Q: An exposed phenylalanine stands out on one helix of this site. What protein does it belong to?

A: A rhodanese domain-containing protein from Lactobacillus, possibly just one domain of it. The binder is a nanobody. Nothing here is measured in a lab: the structures and the effect of every mutation are computed predictions.

Q: The target sequence is: MHKISTKTLKKILLDNPNIHLIDVRTPIEFAFGHVPESINFPVEEINQFNFPKDDKYYFICHAGSRAKHACNQLQKRGYTNITHVTDGFSSWNGEVESGF

The starting nanobody is: QVQLQESGGGLVQAGGSLRLSCKASGIIFSDYTFTWYRQAPGKERELVALIYTDSGTNTVDSVKGRFTISRDNVQNTVYLEMNNLKPEDTAVYYCNAVNIWSRENYWGQGTQVTVSS

Predicted complex (target, then binder):
């Protein structure tokens, strides 16, 4: 499992905006603001995550703990290219999209 | 047993202020986000404001600059400070608590806010 900060994530998104960024926060947290192009997949549903195992995935939550849990669960299920965004959306200073 | 108890509603003149409270019991308060919703007669319940576990906040555009959500993690209470109230703010205001891990959630009973012109 790889680890990055939101500062590093912002740089990665500038180079490639089409990465698989998974936001494991609740839908209401996501709706009030999220990193553009991220996909909401709430942490309590992580056992239903069935995207291709050989792709690269980045996981973010509010402060890092839910994303760490999601990464650990998926690594146990054979996902090999998992990146934990350690400081979370609370530290995000880039563009924000809302579902309102 | 989980309980959310809203209070602080009432009748107020346009331009006035109210402070709503949502007292929570039976939960680990630090694991919950809180949202204020409101519902006017004949309308759907609508979002007003959200407060995160770290006390970061968001408000909808229609109340931005007039309403402020806050939380007191010692008293296990969430507040909504409502200033410059307008007749269109008349509604029942509801507090909703959502667990950040399980998404388990609870609602209060609501408190009536009536703003007269």
């Amino acid at each position: 499992m790889h680890k990055i900060s939101t500062k590093t994530l912002k740089k990665i998104l500038l180079d490639n905006p089409n990465i698989h960024l998974i936001d494991v926060r609740t839908p209401i947290e996501f709706a009030f603001g999220h990193v553009p192009e991220s996909i909401n997949f709430p942490v309590e549903e992580i056992n239903q995550f069935n995207f291709p195992k050989d792709d690269k995935y980045y996981f973010i939550c509010h402060a890092g703990s839910r994303a760490k849990h999601a990464c650990n669960q998926l690594q146990k299920r054979g996902y090999t290219n998992i990146t934990h965004v350690t400081d979370g959306f609370s530290s995000w200073n880039g563009e924000v999209e809302s579902g309102f | 047993q989980v309980q959310l108890q809203e209070s602080g509603g009432g009748l107020v003149q346009a331009g006035g202020s109210l402070r709503l409270s949502c007292k929570a019991s039976g939960i680990i308060f630090s694991d919950y986000t809180f949202t204020w919703y409101r519902q006017a007669p004949g309308k759907e319940r609508e979002l007003v404001a959200l407060i995160y576990t770290d006390s970061g906040t968001n408000t909808v555009d229609s109340v931005k600059g007039r309403f402020t959500i806050s939380r007191d993690n010692v008293q296990n209470t969430v507040y909504l400070e409502m200033n410059n109230l307008k007749p269109e703010d008349t509604a029942v205001y509801y507090c909703n608590a959502v667990n950040i891990w399980s998404r388990e959630n609870y609602w209060g009973q609501g408190t009536q806010v009536t703003v007269s012109s």

How do they fit together?

A: With each chain numbered sequentially, not by an antibody scheme, that phenylalanine is the target's Phe32. The nanobody's framework and CDR2 surround it, CDR2 also reaches target Glu29 and His62, and CDR3 stretches from target Glu44 to Arg66 and His69. Each candidate mutates the baseline, meaning the best nanobody so far.

Q: What's Leu50Val/Arg103Lys likely to do to binding?

A: Likely diminish it greatly. In the baseline, Leu50 in CDR2 rests on target Phe32, while Arg103 in CDR3 forms salt bridges with target Glu44 and Glu45. Both replacements are conservative, yet the candidate has no reliable placement, and the blame can't be divided.

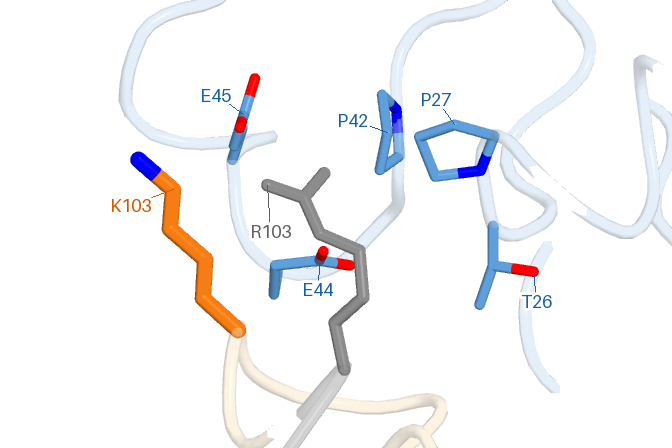
Arg103Lys near target Glu44 and Glu45, with the old side chain gray, the new one orange and target residues blue. In every panel, a dashed line is a polar contact in that particular model; the text goes by what most predictions agree on, which may be fewer bonds.

Q: Quick check on Leu50Ile/Trp101Asp: predicted gain, loss, or wash?

A: A large loss, with no dependable pose. Trp101 in CDR3 lies across target Ser65, Arg66 and His69. A small, charged aspartate seems a poor substitute for that broad ring, though position 50 changes too.

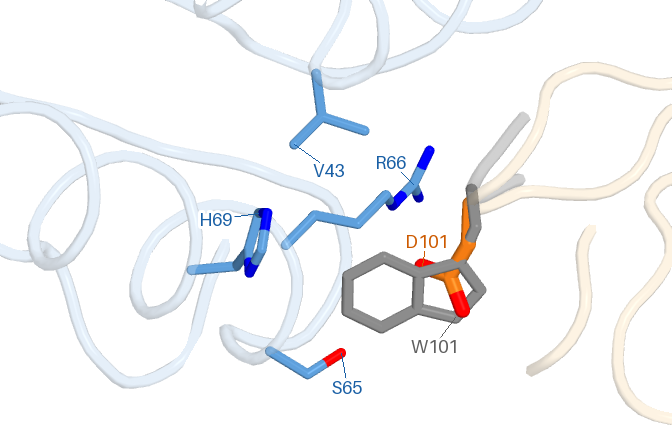
Trp101Asp, overlaid on the baseline pose, by target Ser65, Arg66 and His69.

Q: Should I expect Ser102Asn/Arg103Tyr to leave binding intact, or change it?

A: Expect a change, much for the worse. Position 102 in CDR3 only grazes target Glu44 either way. Tyrosine keeps the arginine's contact with target Thr26, Pro27 and Glu44 but can't form its salt bridges. Lost charge or an awkward ring could be responsible.

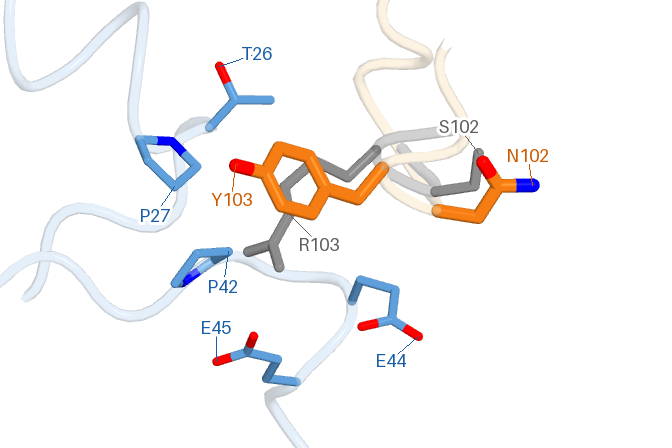
Ser102Asn/Arg103Tyr beside target Thr26, Pro27, Glu44 and Glu45.

Q: Does the Leu50Ser/Tyr52Met variant lose affinity for the target?

A: Yes, a great deal in the prediction, and its position becomes uncertain. Serine removes the hydrophobic cover Leu50 gives target Phe32, and methionine removes the CDR2 ring that lies against target Glu29 and His62. Either could matter.

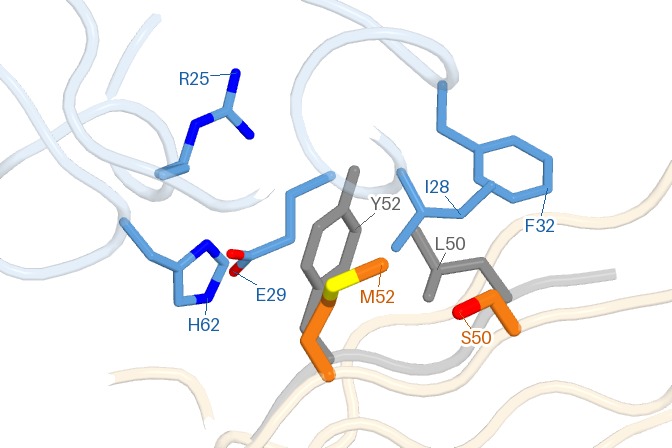
Leu50Ser/Tyr52Met near target Glu29, Phe32 and His62.

Q: Is Asn58Ser/Ser102Asn worth pursuing for binding?

A: Yes, it's predicted to bind better and becomes the baseline. Ser58 in CDR2 still touches target Phe32, Asn102 stays peripheral, and Thr35 in CDR1 now meets Phe32 too. The ring may settle in more snugly, but neither mutation is tested alone.

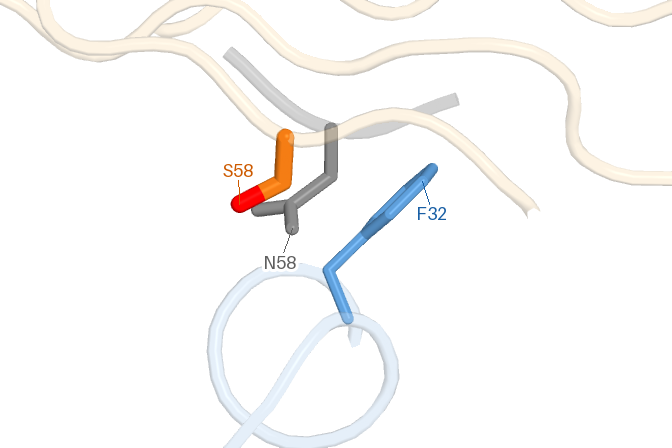
Asn58Ser next to target Phe32.

Q: What's Leu50Arg likely to do?

A: Likely weaken binding severely, with no trustworthy pose. Leu50 now touches both target Glu29 and Phe32. Arginine might seem a partner for the glutamate, but a long, charged chain probably fits badly against the phenylalanine.

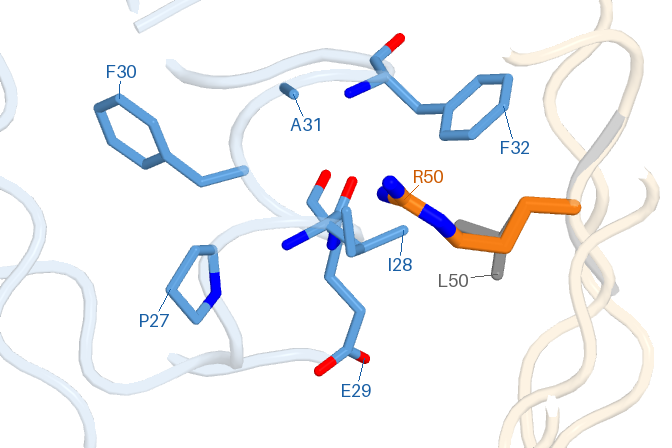
Leu50Arg, overlaid on the baseline pose, by target Ile28, Glu29 and Phe32.

Q: And Ile100Arg: gain, loss, or wash?

A: A large predicted loss. Ile100 in CDR3 leans on target Arg66 and hydrogen-bonds to it through the backbone. Arginine keeps that bond and adds one to target Ser65, but brings positive charge close to Arg66. Elsewhere, Leu50 reaches target Ile28 and Tyr52 bonds to target Arg25, while the nanobody's Thr33 leaves target Glu29. Repulsion plausibly outweighs the additions.

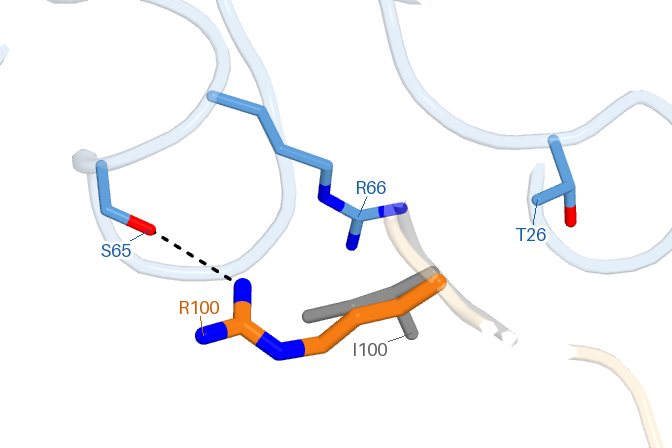
Ile100Arg beside target Ser65 and Arg66.

Q: Should Thr35Ile/Asp54Ser/Trp101Tyr leave binding intact, or change it?

A: Change it, far for the worse in the model, which finds no clear arrangement. The candidate enlarges a neighbour of target Phe32, removes the CDR2 carboxylate that hydrogen-bonds to target His62, and shrinks the ring on target Arg66 and His69. Their effects can't be separated here.

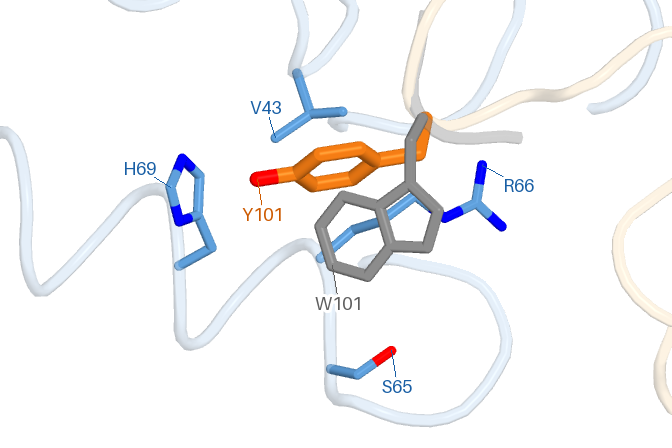
Trp101Tyr, overlaid on the baseline pose, by target Ser65, Arg66 and His69.

Q: Does Thr35Ala/Thr59Pro lose affinity?

A: Yes, predicted affinity falls sharply and the docking is unreliable. Alanine trims the side chain touching target Phe32. Thr59 only brushes that ring, but proline could distort the CDR2 backbone beside it.

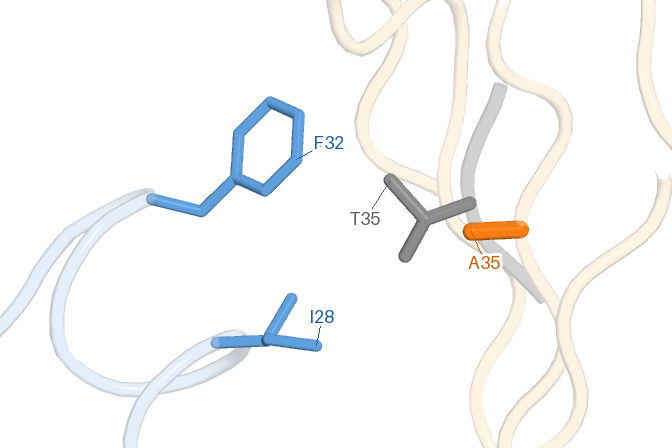
Thr35Ala near target Ile28 and Phe32.

Q: Is Thr33Asp/Ser58Asn/Arg103Thr worth pursuing?

A: No, it's predicted to bind worse. Asp33 in CDR1 puts negative charge beside target Glu29. With asparagine back at 58, Thr35 again lacks its contact with target Phe32. Thr103 trades the salt bridges for a hydrogen bond to target Glu44. The charge clash is a reasonable suspect, though it isn't isolated.

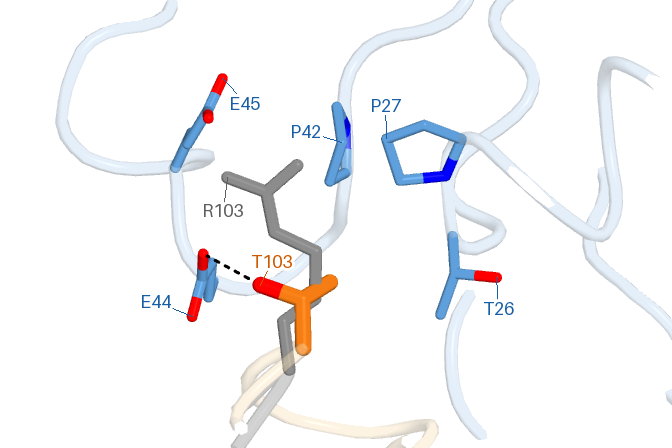
Arg103Thr beside target Thr26, Glu44 and Glu45.

Q: What's Thr35Leu/Tyr52Lys/Ile100Thr likely to do?

A: Likely reduce binding drastically, leaving no credible pose. It alters the contacts with target Phe32, with Glu29 and His62, and with Arg66 all at once, so no single cause can be named.

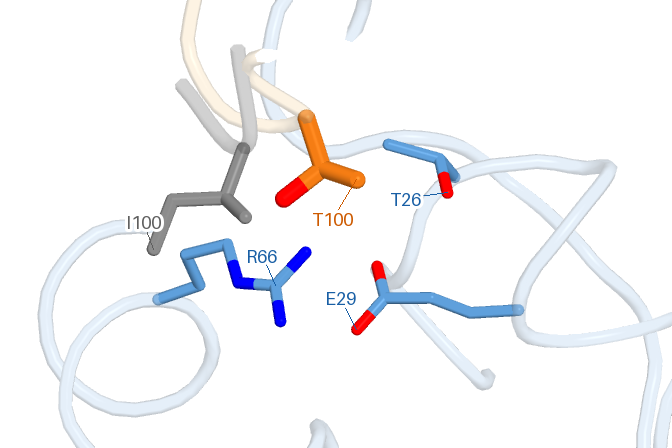
Ile100Thr, overlaid on the baseline pose, by target Thr26, Glu29 and Arg66.

Q: Thr33Tyr: gain, loss, or wash?

A: A predicted loss. Threonine touches target Glu29, and tyrosine keeps that contact, reaches target Thr26 and Ile28, and hydrogen-bonds to Thr26. Those additions don't explain the decline; perhaps the ring crowds the interface.

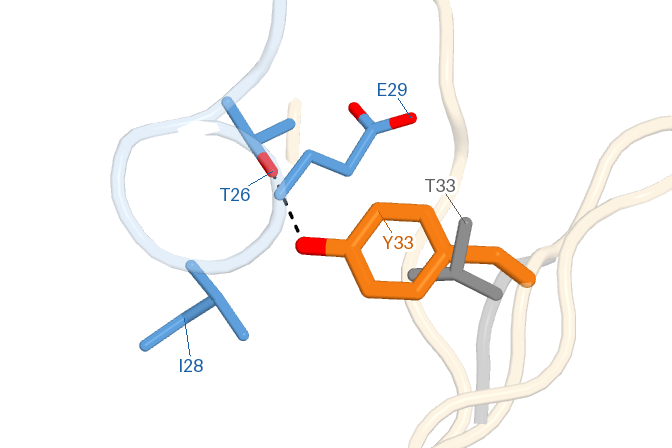
Thr33Tyr against target Thr26, Ile28 and Glu29.

Q: Should I expect Arg103Gly to leave binding intact, or change it?

A: Expect a change for the better, and this becomes the baseline. Glycine gives up the salt bridges to target Glu44 and Glu45 and the contact with Thr26 and Pro27, only skimming Glu44. The contacts don't account for the gain. Glycine may let CDR3 bend more comfortably, and lost charge alone now looks an unlikely explanation for the Ser102Asn/Arg103Tyr result.

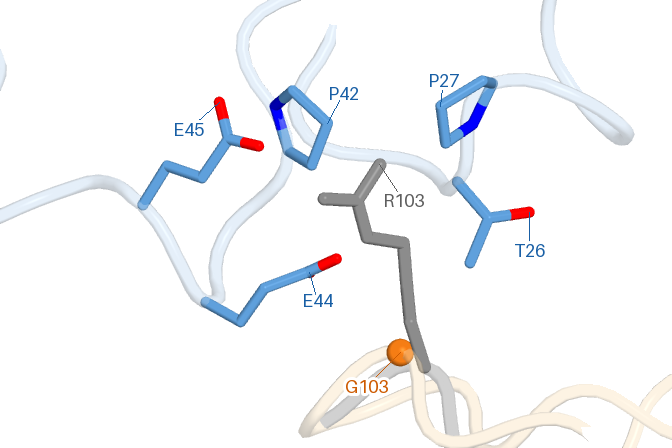
Arg103Gly near target Thr26, Pro27, Glu44 and Glu45.

Q: Does Asp54His/Ser58Arg/Ile100Gln lose affinity?

A: Yes, heavily by prediction, and no convincing pose emerges. It replaces the acidic partner of target His62, puts a long, charged chain beside target Phe32, and makes the neighbour of target Arg66 polar. Any of these could contribute.

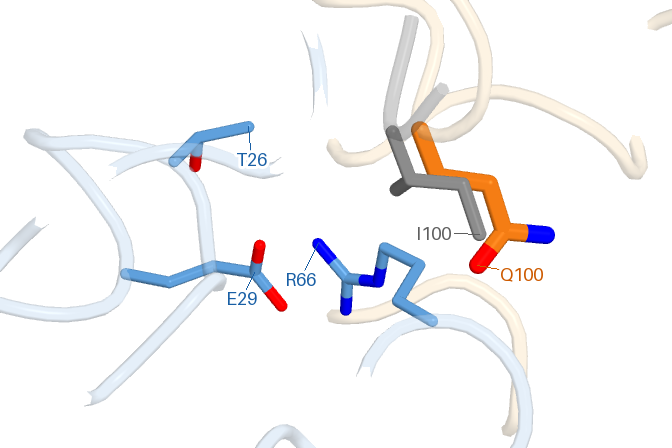
Ile100Gln, overlaid on the baseline pose, by target Thr26, Glu29 and Arg66.

Q: Is Asp54Ser worth pursuing on its own?

A: No, it's predicted to bind far worse, without a settled placement. Aspartate sits against target His62 and hydrogen-bonds to it, which a shorter, neutral serine probably can't reproduce. This mutation could be enough to explain the earlier triple containing it.

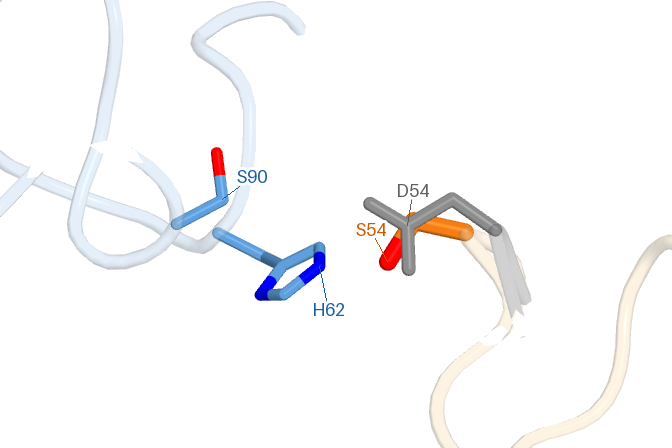
Asp54Ser, overlaid on the baseline pose, by target His62 and Ser90.

Q: What's Tyr52Ile/Val98Gln likely to do?

A: Likely diminish binding greatly, with the complex poorly defined. Isoleucine lacks the flat ring that spans target Glu29 and His62, and glutamine replaces a compact CDR3 contact with target Thr26. Either may be at fault.

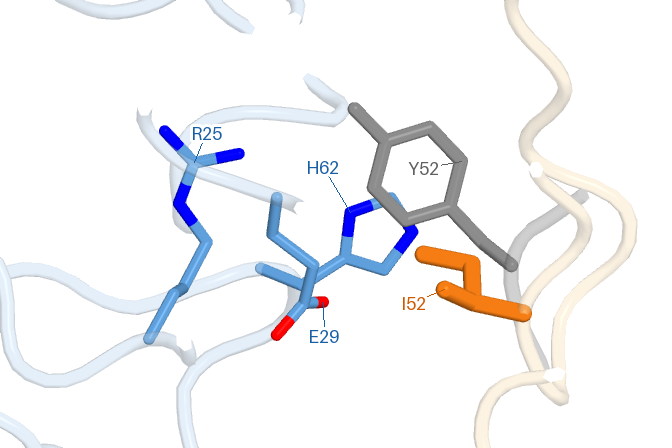
Tyr52Ile near target Arg25, Glu29 and His62.

Q: Tyr52His/Trp101Asn: gain, loss, or wash?

A: A large predicted loss. His52 keeps the tyrosine's contacts and adds a hydrogen bond to target Glu29. Asn101, however, leaves target Ser65 and His69 and only brushes Val43, Glu44 and Arg66, while Ile100 loses its backbone bond to Arg66. That suggests trouble in CDR3, without clearing the histidine.

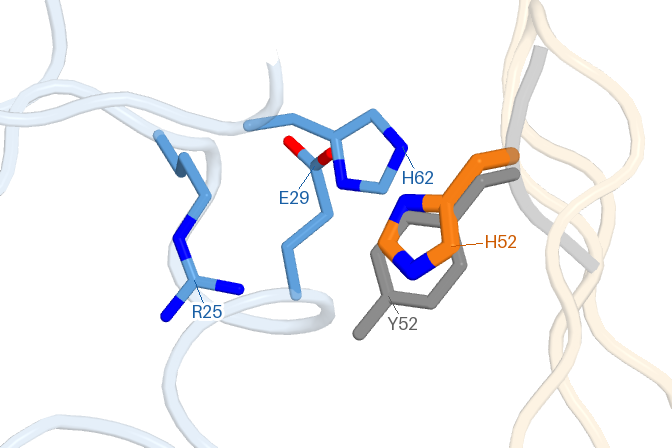
Tyr52His beside target Arg25, Glu29 and His62.

Q: Should Trp101Phe leave binding intact, or change it?

A: Change it, much for the worse by prediction. Phenylalanine loses the tryptophan's hold on target Ser65, Arg66 and His69, and merely grazes Val43 and Glu44. Being aromatic apparently isn't enough. The larger indole seems needed, consistent with the candidates carrying aspartate, tyrosine or asparagine here.

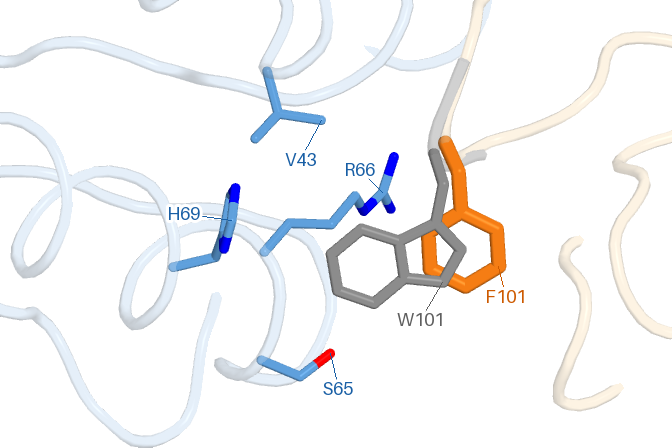
Trp101Phe near target Val43, Ser65, Arg66 and His69.

Q: Does Ile28Thr/Leu50Ile/Ser58Thr lose affinity?

A: No, it gains predicted affinity and becomes the baseline. The nanobody's position 28, in CDR1, has no steady target contact before or after. Ile50 keeps target Glu29 and Phe32 and adds target Ile28, while Thr58 stays on Phe32. These branched side chains may fit the helix better, though the credit can't be assigned. It also suggests that aspartate was the main problem in Leu50Ile/Trp101Asp.

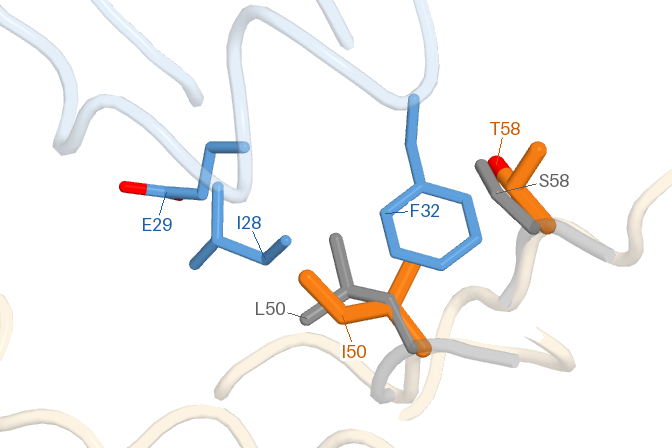
Leu50Ile/Ser58Thr against target Ile28, Glu29 and Phe32.

Q: Which design comes out best overall?

A: That one. Relative to the start it carries Ile28Thr/Leu50Ile/Asn58Thr/Ser102Asn/Arg103Gly, and it's predicted to bind far better, with a confidently modelled interface.

Its sequence is: QVQLQESGGGLVQAGGSLRLSCKASGITFSDYTFTWYRQAPGKERELVAIIYTDSGTTTVDSVKGRFTISRDNVQNTVYLEMNNLKPEDTAVYYCNAVNIWNGENYWGQGTQVTVSS

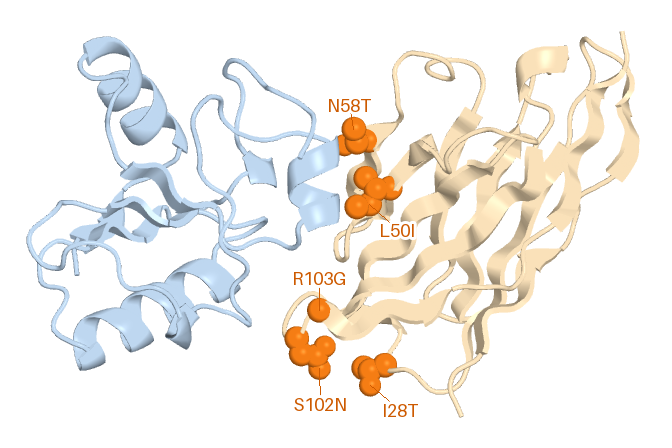
The whole final complex, with the target pale blue, the nanobody pale orange and side chains that differ from the start as orange spheres.

Q: So what does this target want from a binder?

A: The predictions favor compact, uncharged side chains around target Phe32 and Ile28, supplied by the nanobody's Thr35, Leu47, Ile50 and Thr58. They favor a modest, neutral residue such as Thr33 beside target Glu29, with Tyr52 spanning Glu29 and His62, and Asp54 hydrogen-bonding to His62. In CDR3, Val98 meets target Thr26, Ile100 supplies a nonpolar side chain and a backbone bond to target Arg66, and Trp101 covers Ser65, Arg66 and His69. Single mutations make the strongest case for keeping Asp54 and Trp101.

They disfavor arginine at 50 or 100, a large ring at 33, anything smaller than tryptophan among the residues tried at 101 and, less certainly, negative charge beside target Glu29. Extra contacts don't guarantee a predicted gain, and the salt bridges to target Glu44 and Glu45 appear dispensable: at 103, the predictions prefer glycine to arginine.